Q: How does a binder grip a helical surface where leucines, valines and a phenylalanine lie among charged side chains? The greasy groups need covering, while the charges need water or a partner.

The target is a DUF4398 domain-containing protein from a Gemmatimonadota bacterium: MPLKPTGHMTRWLVTAAIVAVACSGSPIMTHEQLESEMRHLRSLDAEAQLLQDVVAAHHSKSRFTREHARYLQRSAHEHAHSLAQARSVPGDEAELERVRAAATRLEERFVALVIEMQ

The starting minibinder, our first template, is: DIEDDKKEAKQFLEVLKNKFKKPKKKKGLSKEEVKLIKAKIADILSRWRNKFGPDFTDDKELYEEVEEFLEELN

A model of the two together, with the target as the first chain:
Amino acid sequence: MPLKPTGHMTRWLVTAAIVAVACSGSPIMTHEQLESEMRHLRSLDAEAQLLQDVVAAHHSKSRFTREHARYLQRSAHEHAHSLAQARSVPGDEAELERVRAAATRLEERFVALVIEMQ
Amino acid sequence: DIEDDKKEAKQFLEVLKNKFKKPKKKKGLSKEEVKLIKAKIADILSRWRNKFGPDFTDDKELYEEVEEFLEELN
């Protein structure tokens, strides 16, 4: 992951900027962008599983764990929000819907984790 | 409580270290899934070290453990 060690807001803004580049209305996602989005969602889901394993292993939640879970919840929400507003090229409508469903499910998973860590 | 926070942080690190070393479970993760999990553990630890200073400014031992583990991953 080419995340720079500097401010977390910089990575957040780069992600949002990529979505906004399709800006003249509802963004149109290419097939490649849909595949990339699904890879990002799988990466976030792996982090959700890790957090779930941490909670299951000892029922305790460090300050970082709670803050990180909230950060991931916000990230998942932004992915789901952008996908709800996106359109696909012709022929990819079903794939966009599958990616949307994955993002919604992932957001729900992080919401549950954040609540459990309270 | 400061002592509870230190305990939780050390437990978090230990869970991640164990998961990294023994990522497979009972349910046959694919090689790609294992690789992804390991990559995410490294990302999480790097982010913790880089972005959540409060856990480390008063816990040099924890910082050194995280640094040492991250060096092992190279």

A: It lays hydrophobic residues from two helices over that patch, with charged residues around them. Every structure here is computed, as is each verdict on whether binding grows, shrinks or holds; nothing is measured.

Q: In binder helix 2, Arg47 rests against the target's His68 and Tyr71. What does R47M do?

A: Affinity is expected to hold steady, and the template stays. Methionine keeps the His68 contact but loses Tyr71, suggesting that the latter contributes little.

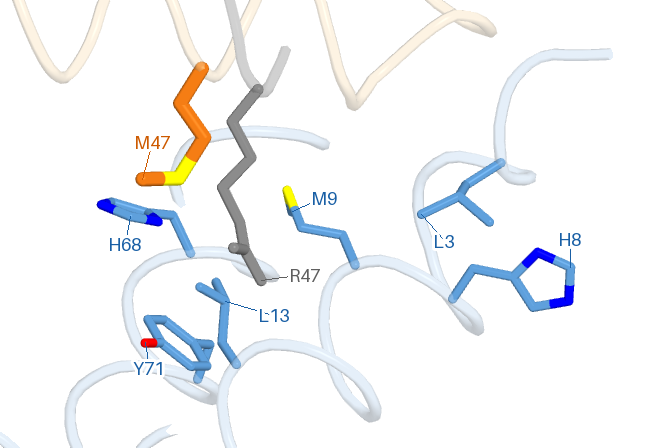
R47M near target His68 and Tyr71, with the old side chain gray, the new one orange and target residues blue. Throughout, dashed lines are the polar contacts of just the one model drawn; the text goes by what most predictions agree on, which may be fewer bonds.

Q: Its neighbour Trp48 lies against target Phe64. What about W48L?

A: That is expected to reduce affinity sharply. No reliable binding arrangement emerges, perhaps because leucine cannot replace the broad aromatic surface.

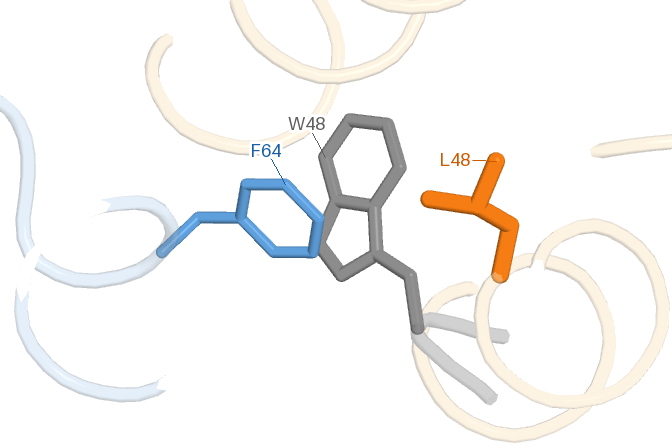
W48L beside target Phe64.

Q: In helix 1, Gln11 grazes target Ser60, Val15 meets target Val54 and His58, and Asn18 has no steady partner. And Q11A/V15G/N18E?

A: This mutant is expected to enhance affinity and becomes the template. Ala11 touches target His59, Glu18 hydrogen-bonds to it, and Gly15 makes only glancing contact. Binder Phe12 gains target Leu51 but loses Thr65. Smaller side chains may let the helix settle differently, though no substitution earns individual credit.

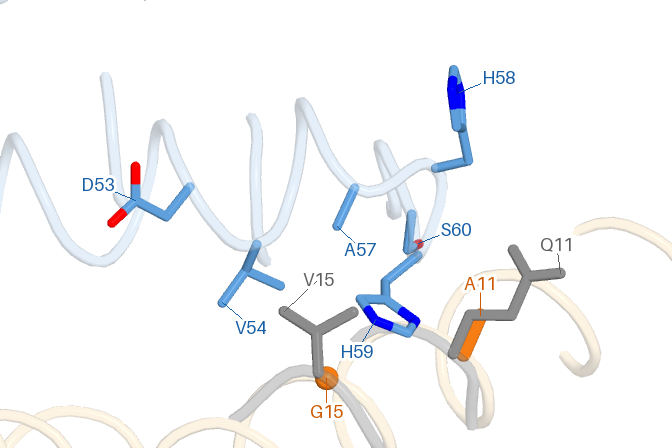
V15G and Q11A near target Val54, His58, His59 and Ser60.

Q: G15V/K40A/F52R restores that valine. It also replaces Lys40, which bonds to target Ser43 and Glu47, and loop residue Phe52, which contacts target Arg63, Phe64 and Glu67. What follows?

A: A large drop in affinity is expected, with no dependable complex. Lost polar bonds, lost aromatic packing or an arginine facing Arg63 could each contribute.

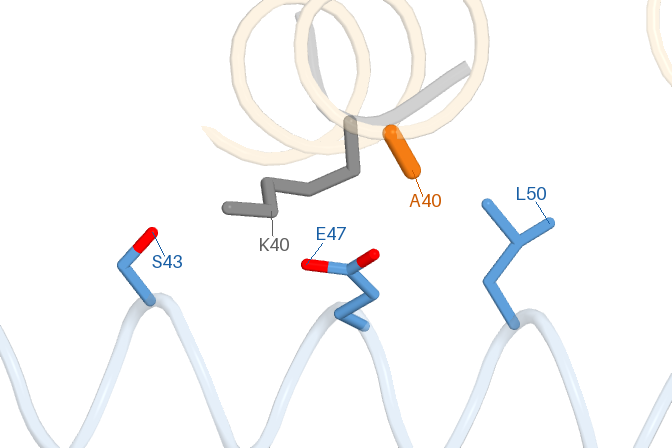
K40A overlaid on the template's pose, with target Ser43, Glu47 and Leu50.

Q: Helix 1 has salt bridges from Asp5 to target Arg63 and from Lys19 to target Asp53. How does D5E/K19Q fare?

A: Predicted affinity barely moves, so neither substitution is kept. Glu5 retains its bridge and adds a hydrogen bond to Arg63's backbone. Gln19 loses its bridge but still touches target Leu50. The effects may be small or may cancel.

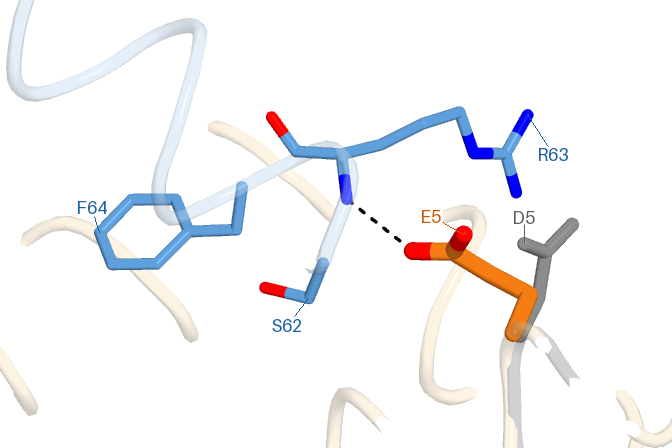
D5E with target Ser62, Arg63 and Phe64.

Q: On the same helix, Ala9 brushes target Ser60 and Ser62, while Leu16 brushes target Leu50 and Val54. What of A9I/L16V?

A: It is expected to reduce affinity greatly, leaving no credible placement. Such light contacts don't explain this, although both new residues are beta-branched and might destabilize the helix.

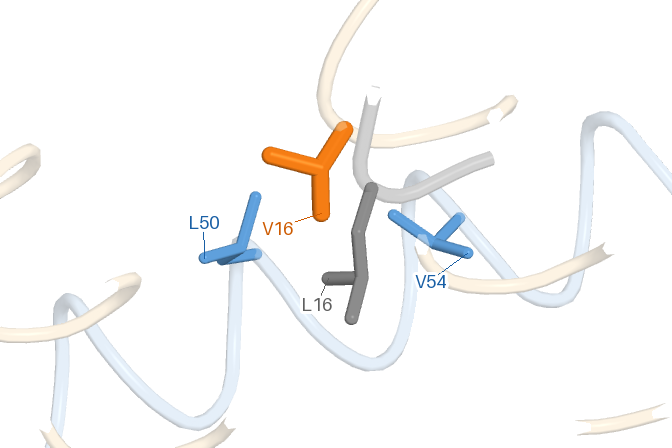
L16V near target Leu50 and Val54.

Q: F52A/D58N changes the loop's Phe52, beside target Phe64, and Asp58, which lacks a steady target contact. The result?

A: Expected affinity falls steeply, and the binding mode is uncertain. Removing the ring is the likelier cause, but it isn't isolated here.

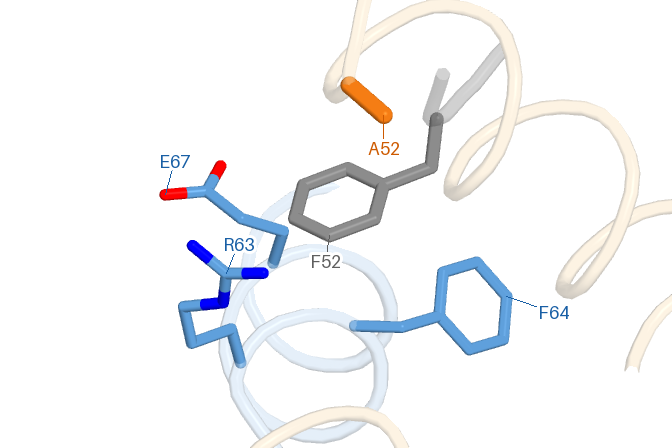
F52A overlaid on the template's pose, with target Arg63, Phe64 and Glu67.

Q: Phe12 covers target Leu51, Val54 and Phe64; Lys40 pairs with target Glu47; Ile44 meets target Glu47, Leu50 and Phe64. What happens with F12G/K40E/I44L?

A: Much weaker binding is predicted, without a trustworthy structure. Glycine probably leaves a hydrophobic gap, and Glu40 would face another acid. Leucine's share is unknown.

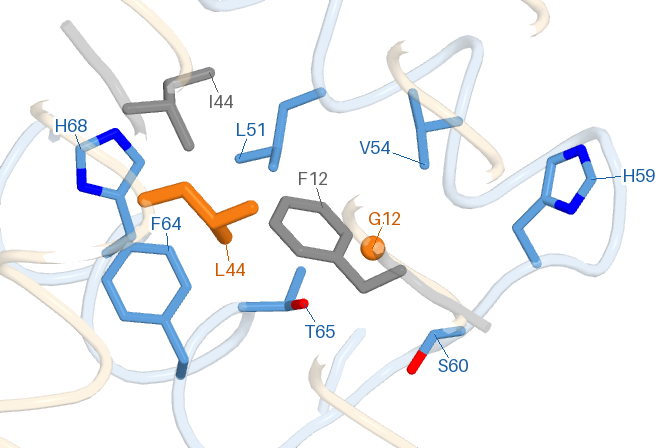
F12G and I44L overlaid on the template's pose, with target Leu51, Val54 and Phe64.

Q: Asp55, in helix 3, also forms a salt bridge with target Arg63. And D55A?

A: This lone substitution is expected to reduce affinity severely. No convincing complex remains, suggesting that the charge pair anchors this edge.

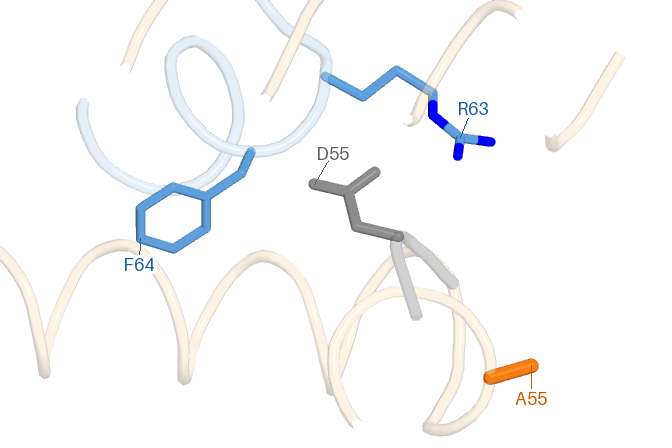
D55A overlaid on the template's pose, with target Arg63 and Phe64.

Q: Glu18 hydrogen-bonds to target His59, and Phe52 leans on target Arg63, Phe64 and Glu67. What about E18Y/F52H?

A: Predicted affinity is far lower. With no reliable fit to inspect, either substitution could be responsible.

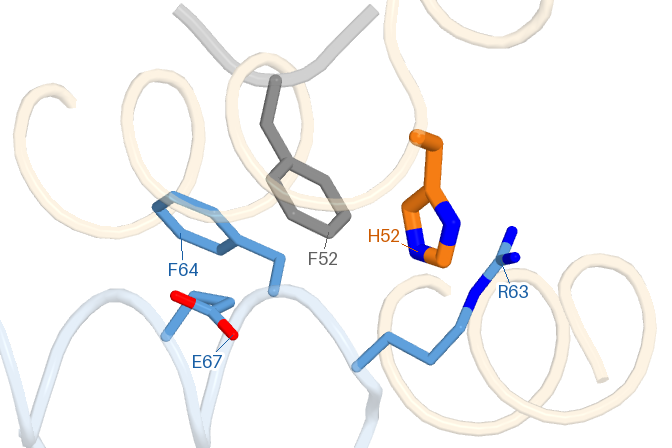
F52H overlaid on the template's pose, with target Arg63, Phe64 and Glu67.

Q: A9L/W48V/D55L alters Ala9 near target Ser62, Trp48 on target Phe64, and Asp55 opposite target Arg63. How does it compare?

A: It is expected to reduce affinity heavily, and its position is unresolved. It removes two side chains whose separate replacement is already costly, so it says little about Leu9.

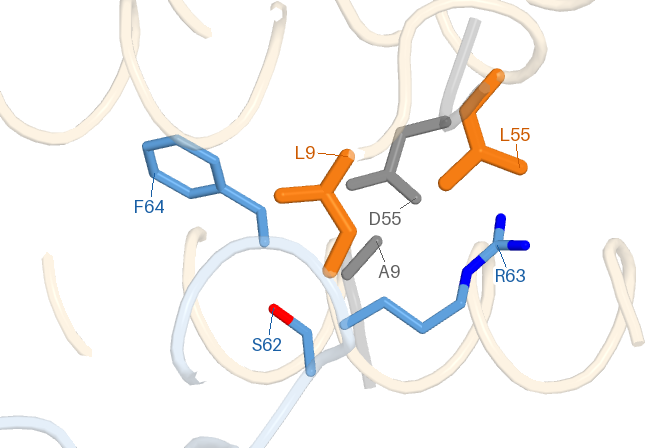
D55L and A9L overlaid on the template's pose, with target Ser62, Arg63 and Phe64.

Q: And F52H alone, changing the ring against target Arg63, Phe64 and Glu67?

A: That suffices for a large predicted loss, again without a dependable arrangement. Histidine is aromatic but smaller and more polar, so this spot probably needs a hydrophobic ring.

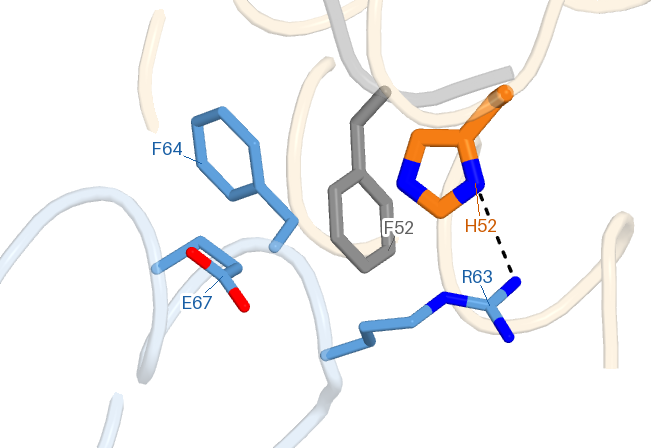
F52H beside target Arg63, Phe64 and Glu67.

Q: Leu36, in helix 2, touches target Ser43 and Ala46. What does L36F do?

A: It is expected to enhance affinity and is carried forward. Phe36 contacts Ala46, whose small side chain may leave room for a ring. Elsewhere, binder Phe12 regains target Thr65, while target Glu47 loses its bridge to binder Lys40 and lies near binder Asp43. These mixed changes only partly explain the gain.

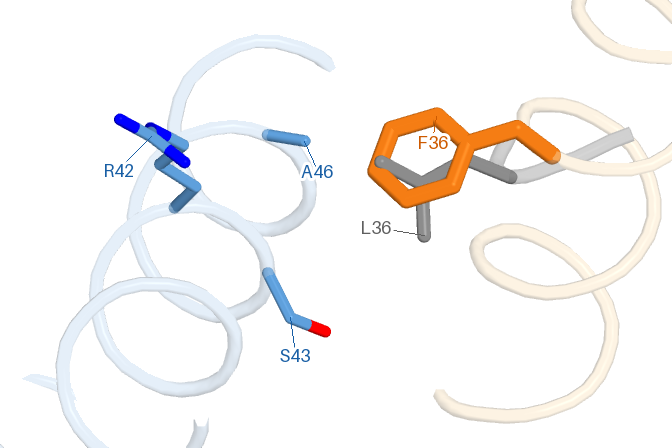
L36F with target Arg42, Ser43 and Ala46.

Q: On this template, what if D55L alone replaces the acid paired with target Arg63?

A: Affinity is expected to fall a long way. Leu55 finds no steady partner. Binder Lys40 and Lys51 gain bridges to target Glu47 and Glu67, but these apparently cannot compensate.

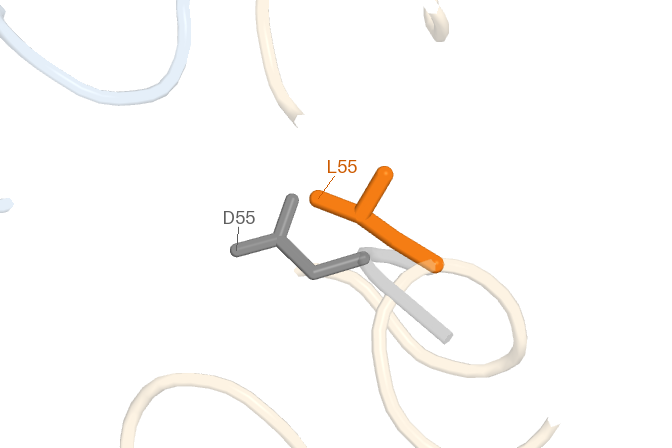
D55L, with the old binder overlaid on the new pose.

Q: Glu8, in helix 1, lies against the target loop at Lys61 and Ser62; Ser46, in helix 2, has no lasting target contact. And E8A/S46K?

A: The pair is expected to enhance affinity, giving a new template. Ala8 nestles against target Ser60 and Ser62, while binder Asp5 gains contact with Ser62 and a hydrogen bond to target Arg63's backbone. Alanine may fit the loop better, though Lys46, still without a partner, could help indirectly.

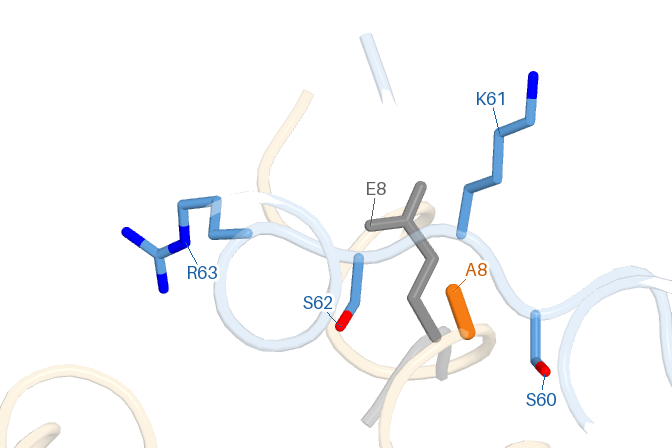
E8A beside target Ser60, Lys61 and Ser62.

Q: D5E/K25N/P54G changes that Asp5, bridged to target Arg63, plus Lys25, which has no steady contact, and Pro54, which skims Arg63 from helix 3. What then?

A: This mutant is expected to reduce affinity and is set aside. Glu5 keeps the backbone hydrogen bond but switches its bridge to target Arg66; Asn25 and Gly54 make no steady contacts. Since D5E is tolerated alongside K19Q, glycine's flexibility or the changed template may matter.

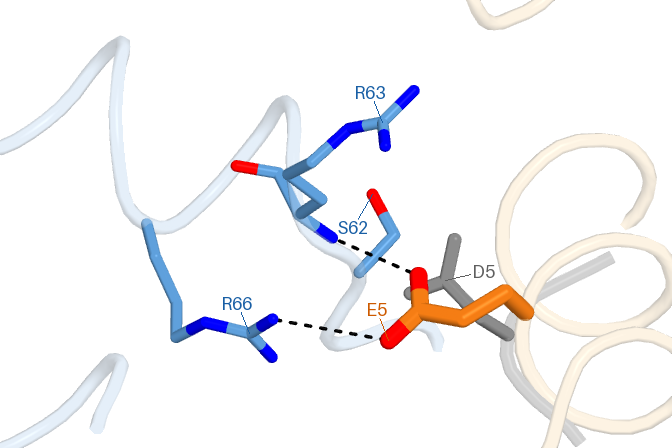
D5E with target Ser62, Arg63 and Arg66.

Q: Which design comes out best?

A: The one carrying E8A/Q11A/V15G/N18E/L36F/S46K, with a confidently modelled interface and far higher predicted affinity than the start: DIEDDKKAAKAFLEGLKEKFKKPKKKKGLSKEEVKFIKAKIADILKRWRNKFGPDFTDDKELYEEVEEFLEELN

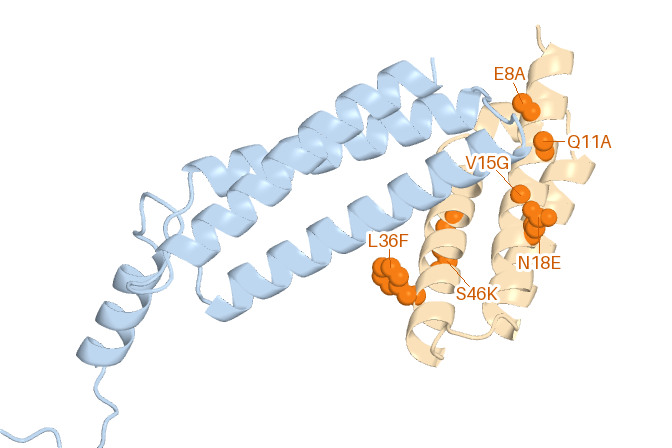
The final complex, with the target pale blue, the binder pale orange and side chains that differ from the start as orange spheres.

Q: So what does this target want from a binder?

A: The predictions favor large hydrophobic rings at binder positions 48 and 52, around target Phe64, and an acid at 55 facing target Arg63, which binder Asp5 also engages. Binder Phe12 and Ile44 cover the hydrophobic patch, though neither is changed alone. Phenylalanine is favored at 36 and, on evidence from combined substitutions, so are small residues at 8, 11 and 15. Binder Glu18 accompanies them, hydrogen-bonding to target His58 in the final model. The predictions disfavor shrinking the rings at 48 or 52, making 55 nonpolar, or introducing beta-branched residues at 9 and 16 together.